The target is 8-oxo-dGTP diphosphatase.

Target sequence: MVKRIIKVAAVAIIDQDKNKVLAGKRDSDRLVGGMWEFPGGKIENGETPQEAAKRELEEEFHDEVQIGPQLGKTVSYEYDFGIVELTVFFAQMLTHNFDLVAHSKVEWLAADDVKSLNWAPADEPLVEDLAKTNFKDIKF

Starting minibinder: SLSPEERAQLAKAMPLMKEYEELVKKQNEEGDEEIEEELEKMDDTMIDIARYMPYLMAKAAQQ

Predicted complex (target, then binder):
């Protein structure tokens, strides 16, 4: 049996001057909510992961966006219904104008503080990588 | 062991995962564009479940 693969691209939005990263908290009235996650969505047919990350970010924030290198490695989770692959890229925005469509709030955090949030379980391996990152070192 | 909210989330998620799994099996057998469209409508919901699924399944097993 061939399992269906759903590919997700998300972003770790950083402010290099303040050496901080943005985390978003999902709305509690969604199917599963109240936890923190990297903002993103499904990679659509014909998109690269980077194109999907850029599209998702620009749709939510109405700002010019730069997509940087990948955070860690793509993580993959297998279920009876299929496989979900999560790829996260560092990103930065020009103005930080937020239009919180999918998230009830956001927090800017230093790397040392990221593990204090209640992250969605699928995102946790990448949060481990994030906690070890000096965001000023990321090349765009 | 599950809170009332956690029970409600699991109760909503389980039938959706089952429906999606059955559609995937049917798509593997038939390769139909209409089945693919149904799957695509559910993909965002499956992503949400997948990002929280280890949490829900681990909590359910503790009952």
């Amino acid at each position: 049996m061939v399992k269906r693969i759903i590919k997700v691209a998300a972003v770790a939005i950083i402010d290099q001057d303040k050496n901080k990263v943005l985390a978003g908290k999902r709305d509690s009235d969604r199917l599963v909510g109240g936890m923190w996650e990297f903002p993103g969505g499904k990679i659509e047919n014909g998109e690269t992961p980077q194109e999907a990350a850029k599209r998702e970010l620009e749709e939510e924030f109405h700002d010019e966006v730069q997509i940087g290198p990948q955070l860690g490695k793509t993580v993959s989770y297998e279920y009876d219904f299929g496989i979900v692959e999560l790829t996260v890229f560092f990103a930065q925005m020009l103005t930080h104008n937020f239009d919180l469509v999918a998230h009830s709030k956001v927090e800017w955090l230093a790397a040392d503080d990221v593990k204090s949030l209640n992250w969605a379980p699928a995102d946790e391996p990448l949060v481990e990588d994030l906690a070890k990152t000096n965001f000023k070192d990321i090349k765009f | 062991s599950l809170s009332p909210e956690e029970r409600a989330q699991l109760a909503k998620a389980m039938p959706l995962m089952k429906e999606y799994e059955e559609l995937v099996k049917k798509q593997n057998e038939e390769g139909d564009e209409e089945i693919e469209e149904e799957l695509e409508k559910m993909d965002d919901t499956m992503i949400d479940i997948a990002r929280y699924m280890p949490y829900l399944m681990a909590k359910a097993a503790q009952q």

All structures and binding effects described here were predicted by computation, and none was measured.

## Trial 1

With D43->W, Y52->F and L56->W, the design underperformed the starting parent in silico. On the binder's second helix, D43 had formed salt bridges with the target's R4 and K42; neutral tryptophan merely rested against K42. F52 lacked the hydroxyl that had hydrogen-bonded to target R26, and W56 found no lasting partner. The lost polar contacts plausibly contributed.

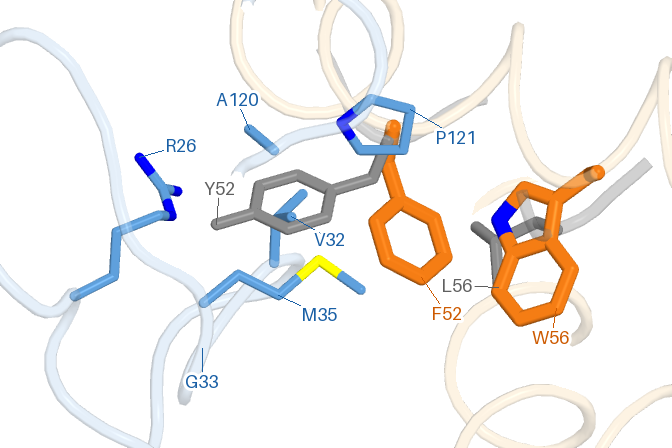
Y52->F and L56->W near target R26, V32 and M35, with old side chains gray, new ones orange and target residues blue. The close-ups each come from a single predicted structure, whose polar contacts are dashed; the text counts only contacts that most of the models share.

## Trial 2

L39->I, D43->N and A50->I underperformed by a wide margin. I39 still touched target R4, but N43, aspartate's uncharged counterpart, made neither salt bridge. A50 had sat against target Y79 and V84, with a backbone hydrogen bond to Y79. Bulkier I50 touched F81 and V84 and lost that bond, perhaps by holding the helix away.

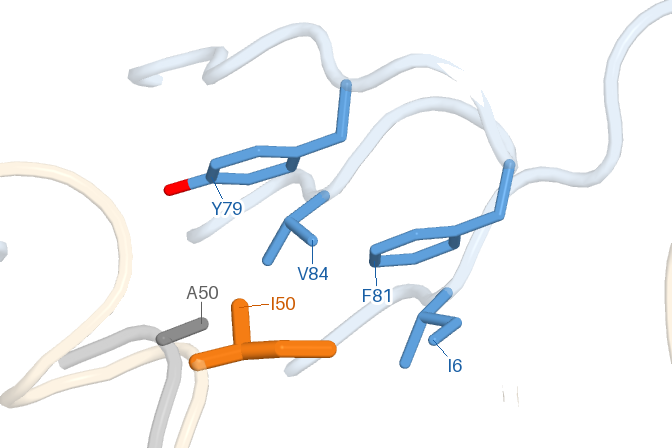
A50->I beside target Y79, F81 and V84.

## Trial 3

The swaps M17->H, D43->E and I47->L underperformed badly, and no reliable binding arrangement was predicted. In the parent, M17 lay against target F81, and I47 against I6, V8 and K42. E43 kept the charge and L47 the hydrophobicity, so shape may matter here, although H17 could also have been responsible.

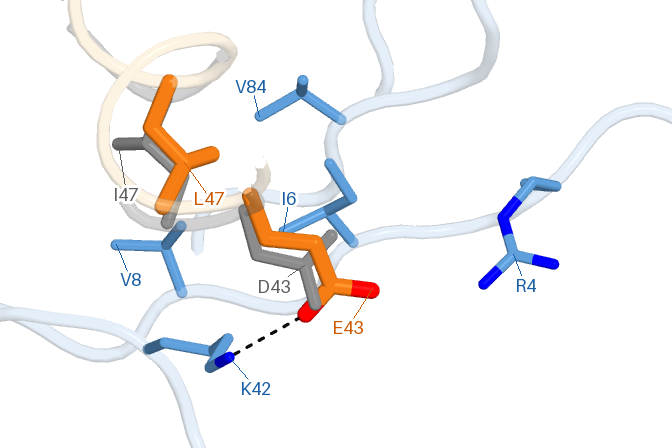
D43->E and I47->L with target R4, I6, V8 and K42.

## Trial 4

M17->V, Y52->M and Y55->T performed about level with the parent, which was retained. V17 only grazed target F81, and T55 gave up tyrosine's contacts with M35 and P121. M52 lost the bond to R26 but still covered V32, M35 and A120. New contacts elsewhere, including binder M57 against target Y79, may have compensated.

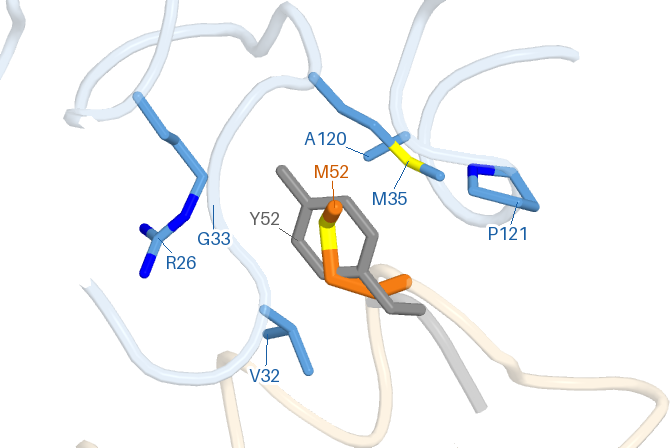
Y52->M among target R26, V32, M35 and A120.

## Trial 5

A design carrying K12->L, L39->W and D43->W greatly underperformed, and its placement on the target was uncertain. Binder K12 had touched target L31, while L39 and D43 both met R4. Placing tryptophans a helical turn apart may have crowded this basic patch while removing a complementary charge.

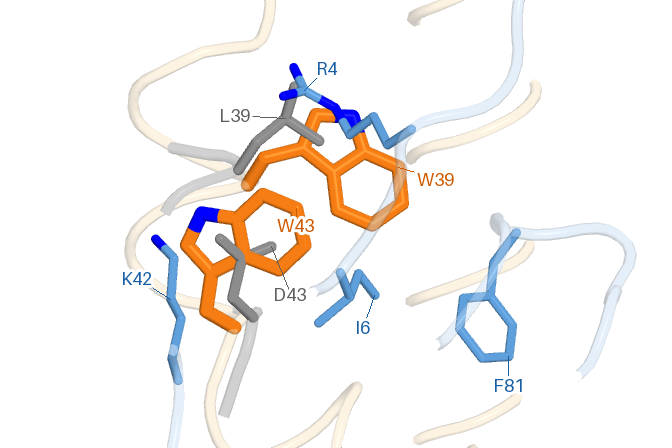
L39->W and D43->W near target R4, I6 and K42.

## Trial 6

V24->T, E40->D and M57->R outperformed the parent in silico. E40 had only brushed the target, whereas the shorter D40 formed salt bridges with R4 and K42. R57 lay against target Y77 and Y79, where methionine had no steady contact; arginine's flat, charged end suits aromatic rings. T24 touched R4 more lightly than valine had, and binder Y52 gained a hydrogen bond to target E37. Positions 40 and 57 offer the likeliest explanation, though neither was tested alone. All three swaps were carried into the new parent.

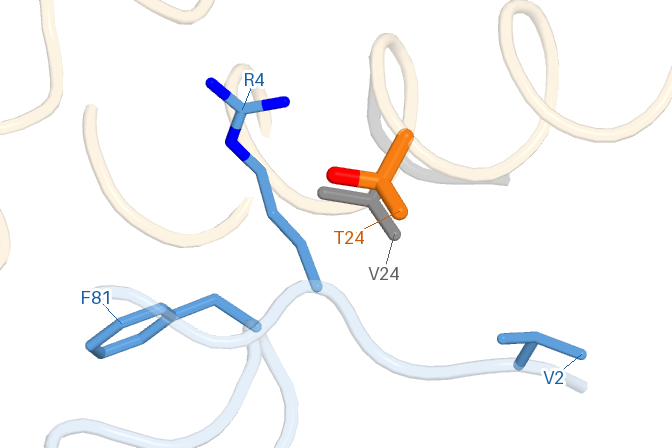
V24->T near target V2, R4 and F81.

## Trial 7

E21->Y, M46->V and L56->E underperformed this parent. Y21, on the first helix, kept glutamate's contacts with target D80 and F81. Shorter V46 reached F81 but no longer I6, and charged E56 abandoned leucine's contact with Y79. Binder R57 also left both target tyrosines, so thinner packing may explain the decline.

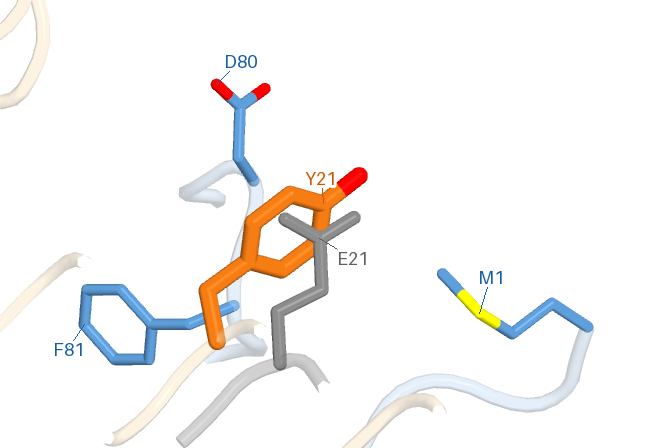
E21->Y beside target D80 and F81.

## Trial 8

Together, Q9->E, A13->Y and K25->P underperformed in silico. E9 moved from target V32 to L31, and Y13 also reached L31, but binder K12 and I49 lost their hold on it. P25 still touched target M1, although proline lacks the backbone NH that a helix needs and may have strained the fold.

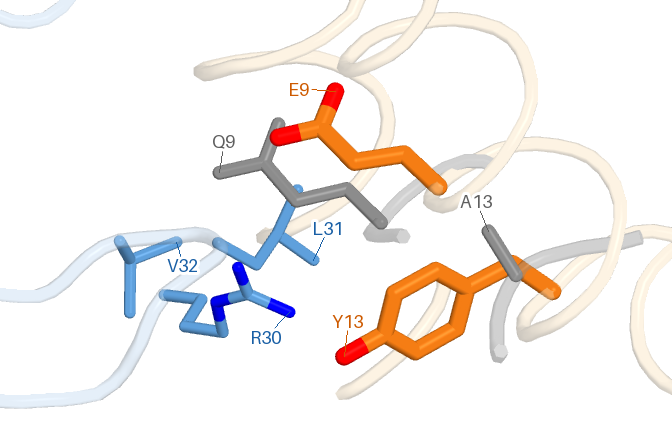
Q9->E and A13->Y near target R30, L31 and V32.

## Trial 9

The combination N28->R, R51->L and R57->Q underperformed. Binder R51 had formed salt bridges with target E37 and D123 and a hydrogen bond to the backbone of F38. Leucine kept only the contacts with A122, probably a poor trade at an acidic site. R28 also lost asparagine's bond to the target V2 backbone, and Q57 scarcely reached Y79.

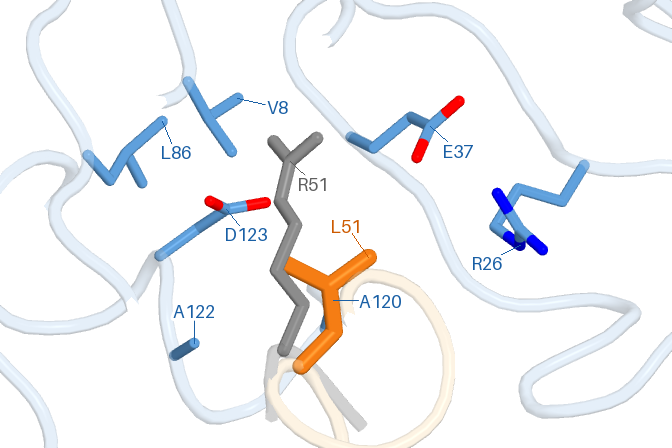
R51->L among target E37, A122 and D123.

## Trial 10

After A13->D, Y20->F and E36->N, the design underperformed its parent. D13 gained a salt bridge with target R30. However, F20 lost tyrosine's hydrogen bond to target R4 despite similar packing, and N36 lost glutamate's salt bridge to the same arginine. The new charge pair apparently could not offset a looser grip on R4.

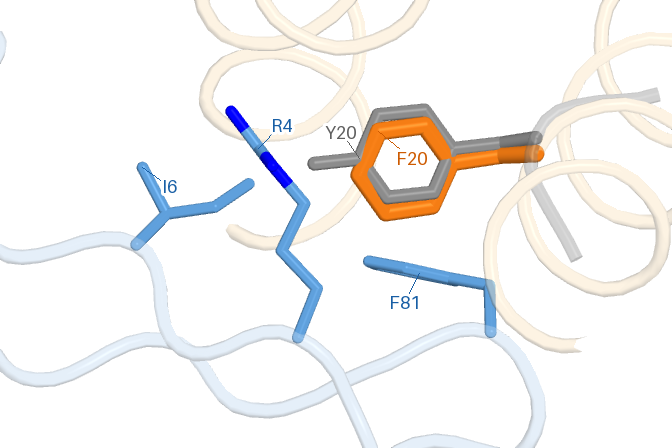
Y20->F beside target R4, I6 and F81.

## Trial 11

M17->Q, Y52->H and R57->I also underperformed. Q17 stayed against target F81, and H52 reproduced tyrosine's contacts, including the hydrogen bond to E37. The clearer change was at I57, which lost both target Y77 and Y79, suggesting that arginine's reach was useful.

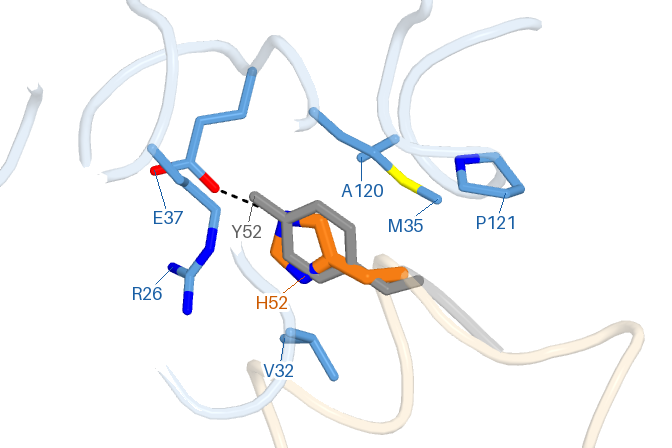
Y52->H among target R26, V32, M35 and E37.

## Trial 12

With E21->A, L39->G and R51->Y, the design underperformed severely in silico. Y51 lay against target L86, A120 and A122 but could not replace the salt bridges to E37 and D123. A21 and G39 retained only faint contact with target F81 and R4, respectively, and binder E36 lost its bridge to R4. Glycine may also have loosened the helix.

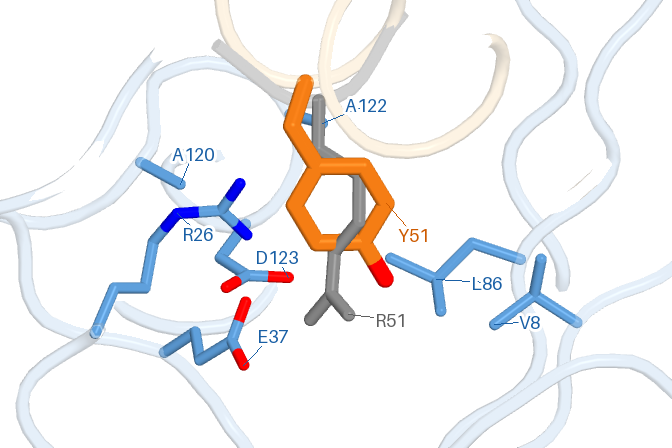
R51->Y near target E37, L86, A122 and D123.

## Trial 13

N28->K, L39->D and P54->N underperformed heavily. K28 lost the bond to the target V2 backbone. D39 traded leucine's packing on target R4 for a salt bridge, and N54 traded proline's contact with P121 for a hydrogen bond to Y79. The binder shifted, losing its M17 contact with target F81 and its Y20 bond to R4, so the new polar contacts may have come at the expense of overall fit.

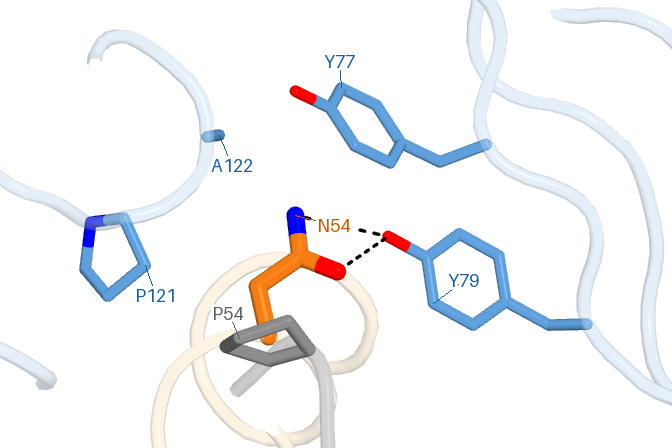
P54->N near target Y79 and P121.

## Trial 14

The set M46->K, R51->S and L56->M underperformed by a large margin, leaving no dependable model of the complex. K46 put a charge where methionine had met the target's hydrophobic I6 and F81, and S51 removed the partner of E37 and D123. Either seems more disruptive than replacing L56, beside target Y79, with another nonpolar residue.

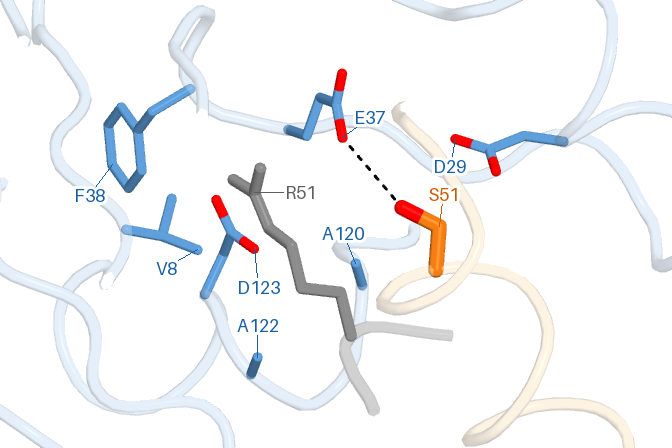
R51->S with target E37, F38 and D123.

## Trial 15

A13->L, Y52->F and K59->I underperformed in silico. L13 reached target L31 while binder K12 lost it, as had happened with the other replacements of A13. F52 kept tyrosine's packing without the bond to target E37, and position 59 made no steady contact before or after. These modest changes did not single out a cause.

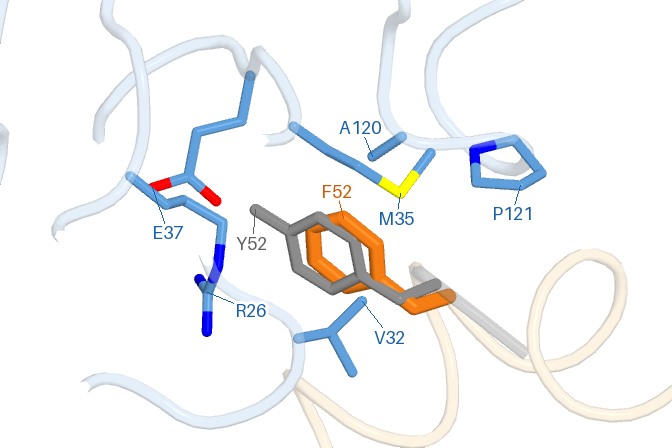
Y52->F among target R26, V32, M35 and E37.

## Trial 16

Combining M17->L, D43->F and A50->F gave a design that underperformed markedly. L17 preserved the contact with target F81. F50 kept the backbone bond to Y79 and added contacts with I6 and F81, but F43 forfeited the bridges to R4 and K42. Binder Y20, N28 and L39 also lost contacts, suggesting that the added bulk unsettled the fit around the target's N-terminus.

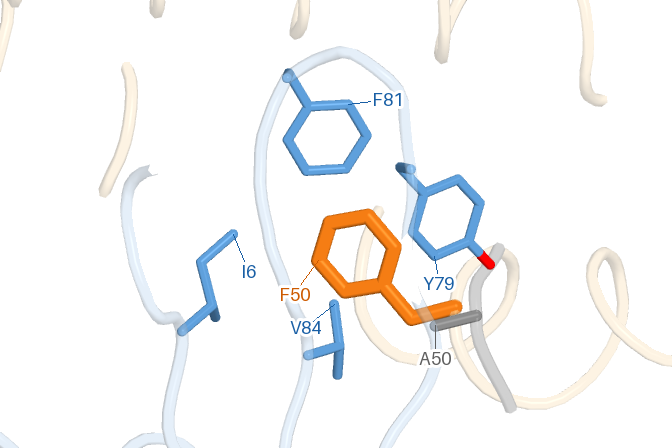
A50->F among target I6, Y79, F81 and V84.

## Trial 17

Q9->R, K25->R and Y52->F roughly matched the parent, which stayed in place. R9 added target L31 and a hydrogen bond to the G33 backbone, while R25 barely reached M1. F52 again lost the bond to E37, and binder D48 lost its salt bridge with target R30. Gains and losses may have balanced.

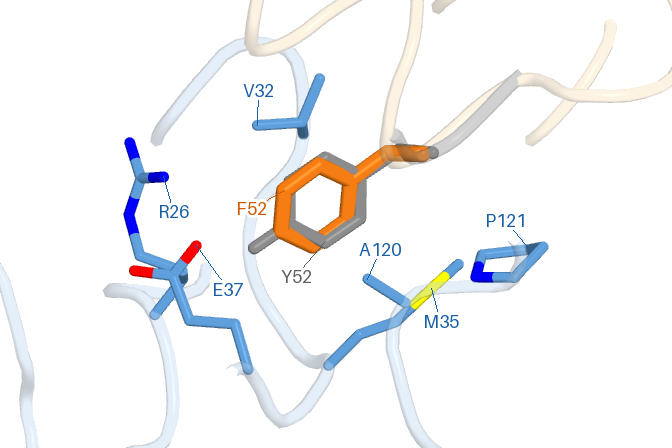
Y52->F near target R26, V32, E37 and A120.

## Trial 18

E21->M, Y52->F and P54->S strongly outperformed the parent in silico, and all three were kept. M21 held the contacts with target D80 and F81 without placing an acid beside D80. F52 moved onto the hydrophobic L31 and V32, giving up the bond to E37. S54 hydrogen-bonded to target Y79, which binder M53 now touched again, and removing proline may have relaxed the helix.

No swap can take sole credit. F52 had appeared in level and underperforming designs, as had a loss of charge at position 21 in underperforming ones, and N54 had also bonded to Y79. The benefit probably depended on these particular side chains or their combination.

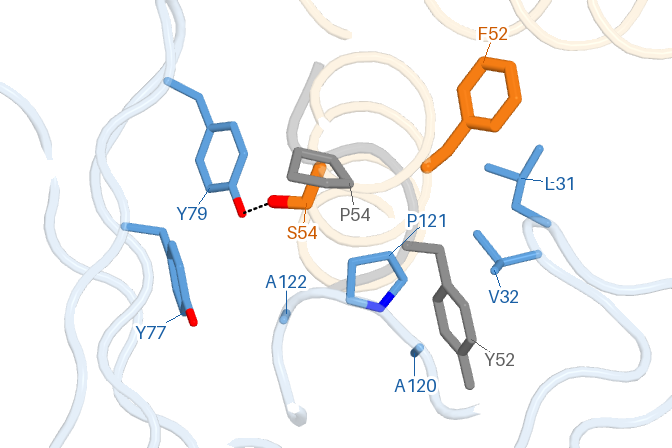
Y52->F and P54->S near target L31, V32, Y79 and P121.

## The resulting design

The design from trial 18 was the best overall, far outperforming the start in silico with a confidently predicted interface. It carried E21->M, V24->T, E40->D, Y52->F, P54->S and M57->R.

Final sequence: SLSPEERAQLAKAMPLMKEYMELTKKQNEEGDEEIEEELDKMDDTMIDIARFMSYLRAKAAQQ

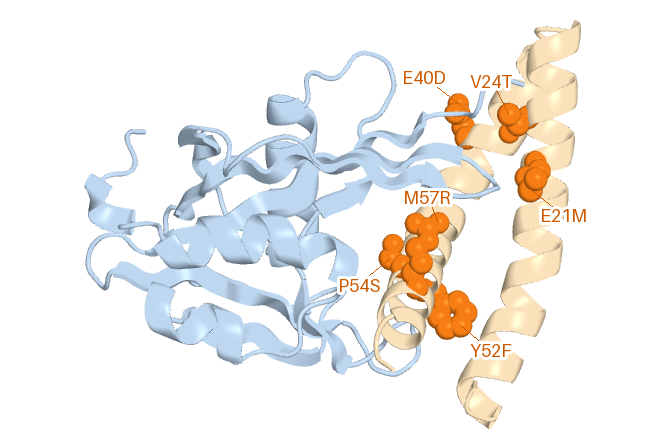
The whole final complex, with the target pale blue, the binder pale orange and side chains that differ from the start as orange spheres.

## What the predictions favor

The predictions favored complementary charges along the binder's second helix. E36 paired with target R4, D40 and D43 with R4 and K42, D48 with R26 and R30, and R51 with E37 and D123. The first helix added hydrogen bonds from Y20 to target R4 and from N28 to the V2 backbone.

Around these, the models favored moderately sized nonpolar residues: L39 against target R4, I47 against I6 and V8, and M21 and M46 against F81. Target Y79 was best served by a small A50, a hydrogen-bonding S54 and a long R57. Position 52 was more tolerant, with phenylalanine against target L31 and V32 in the best design.

The changes to avoid are replacing D43, R51 or L39, enlarging A50, and shortening R57. Every design containing one of these underperformed in silico, although accompanying swaps leave each individual effect uncertain. An added contact was seldom enough when established ones were lost.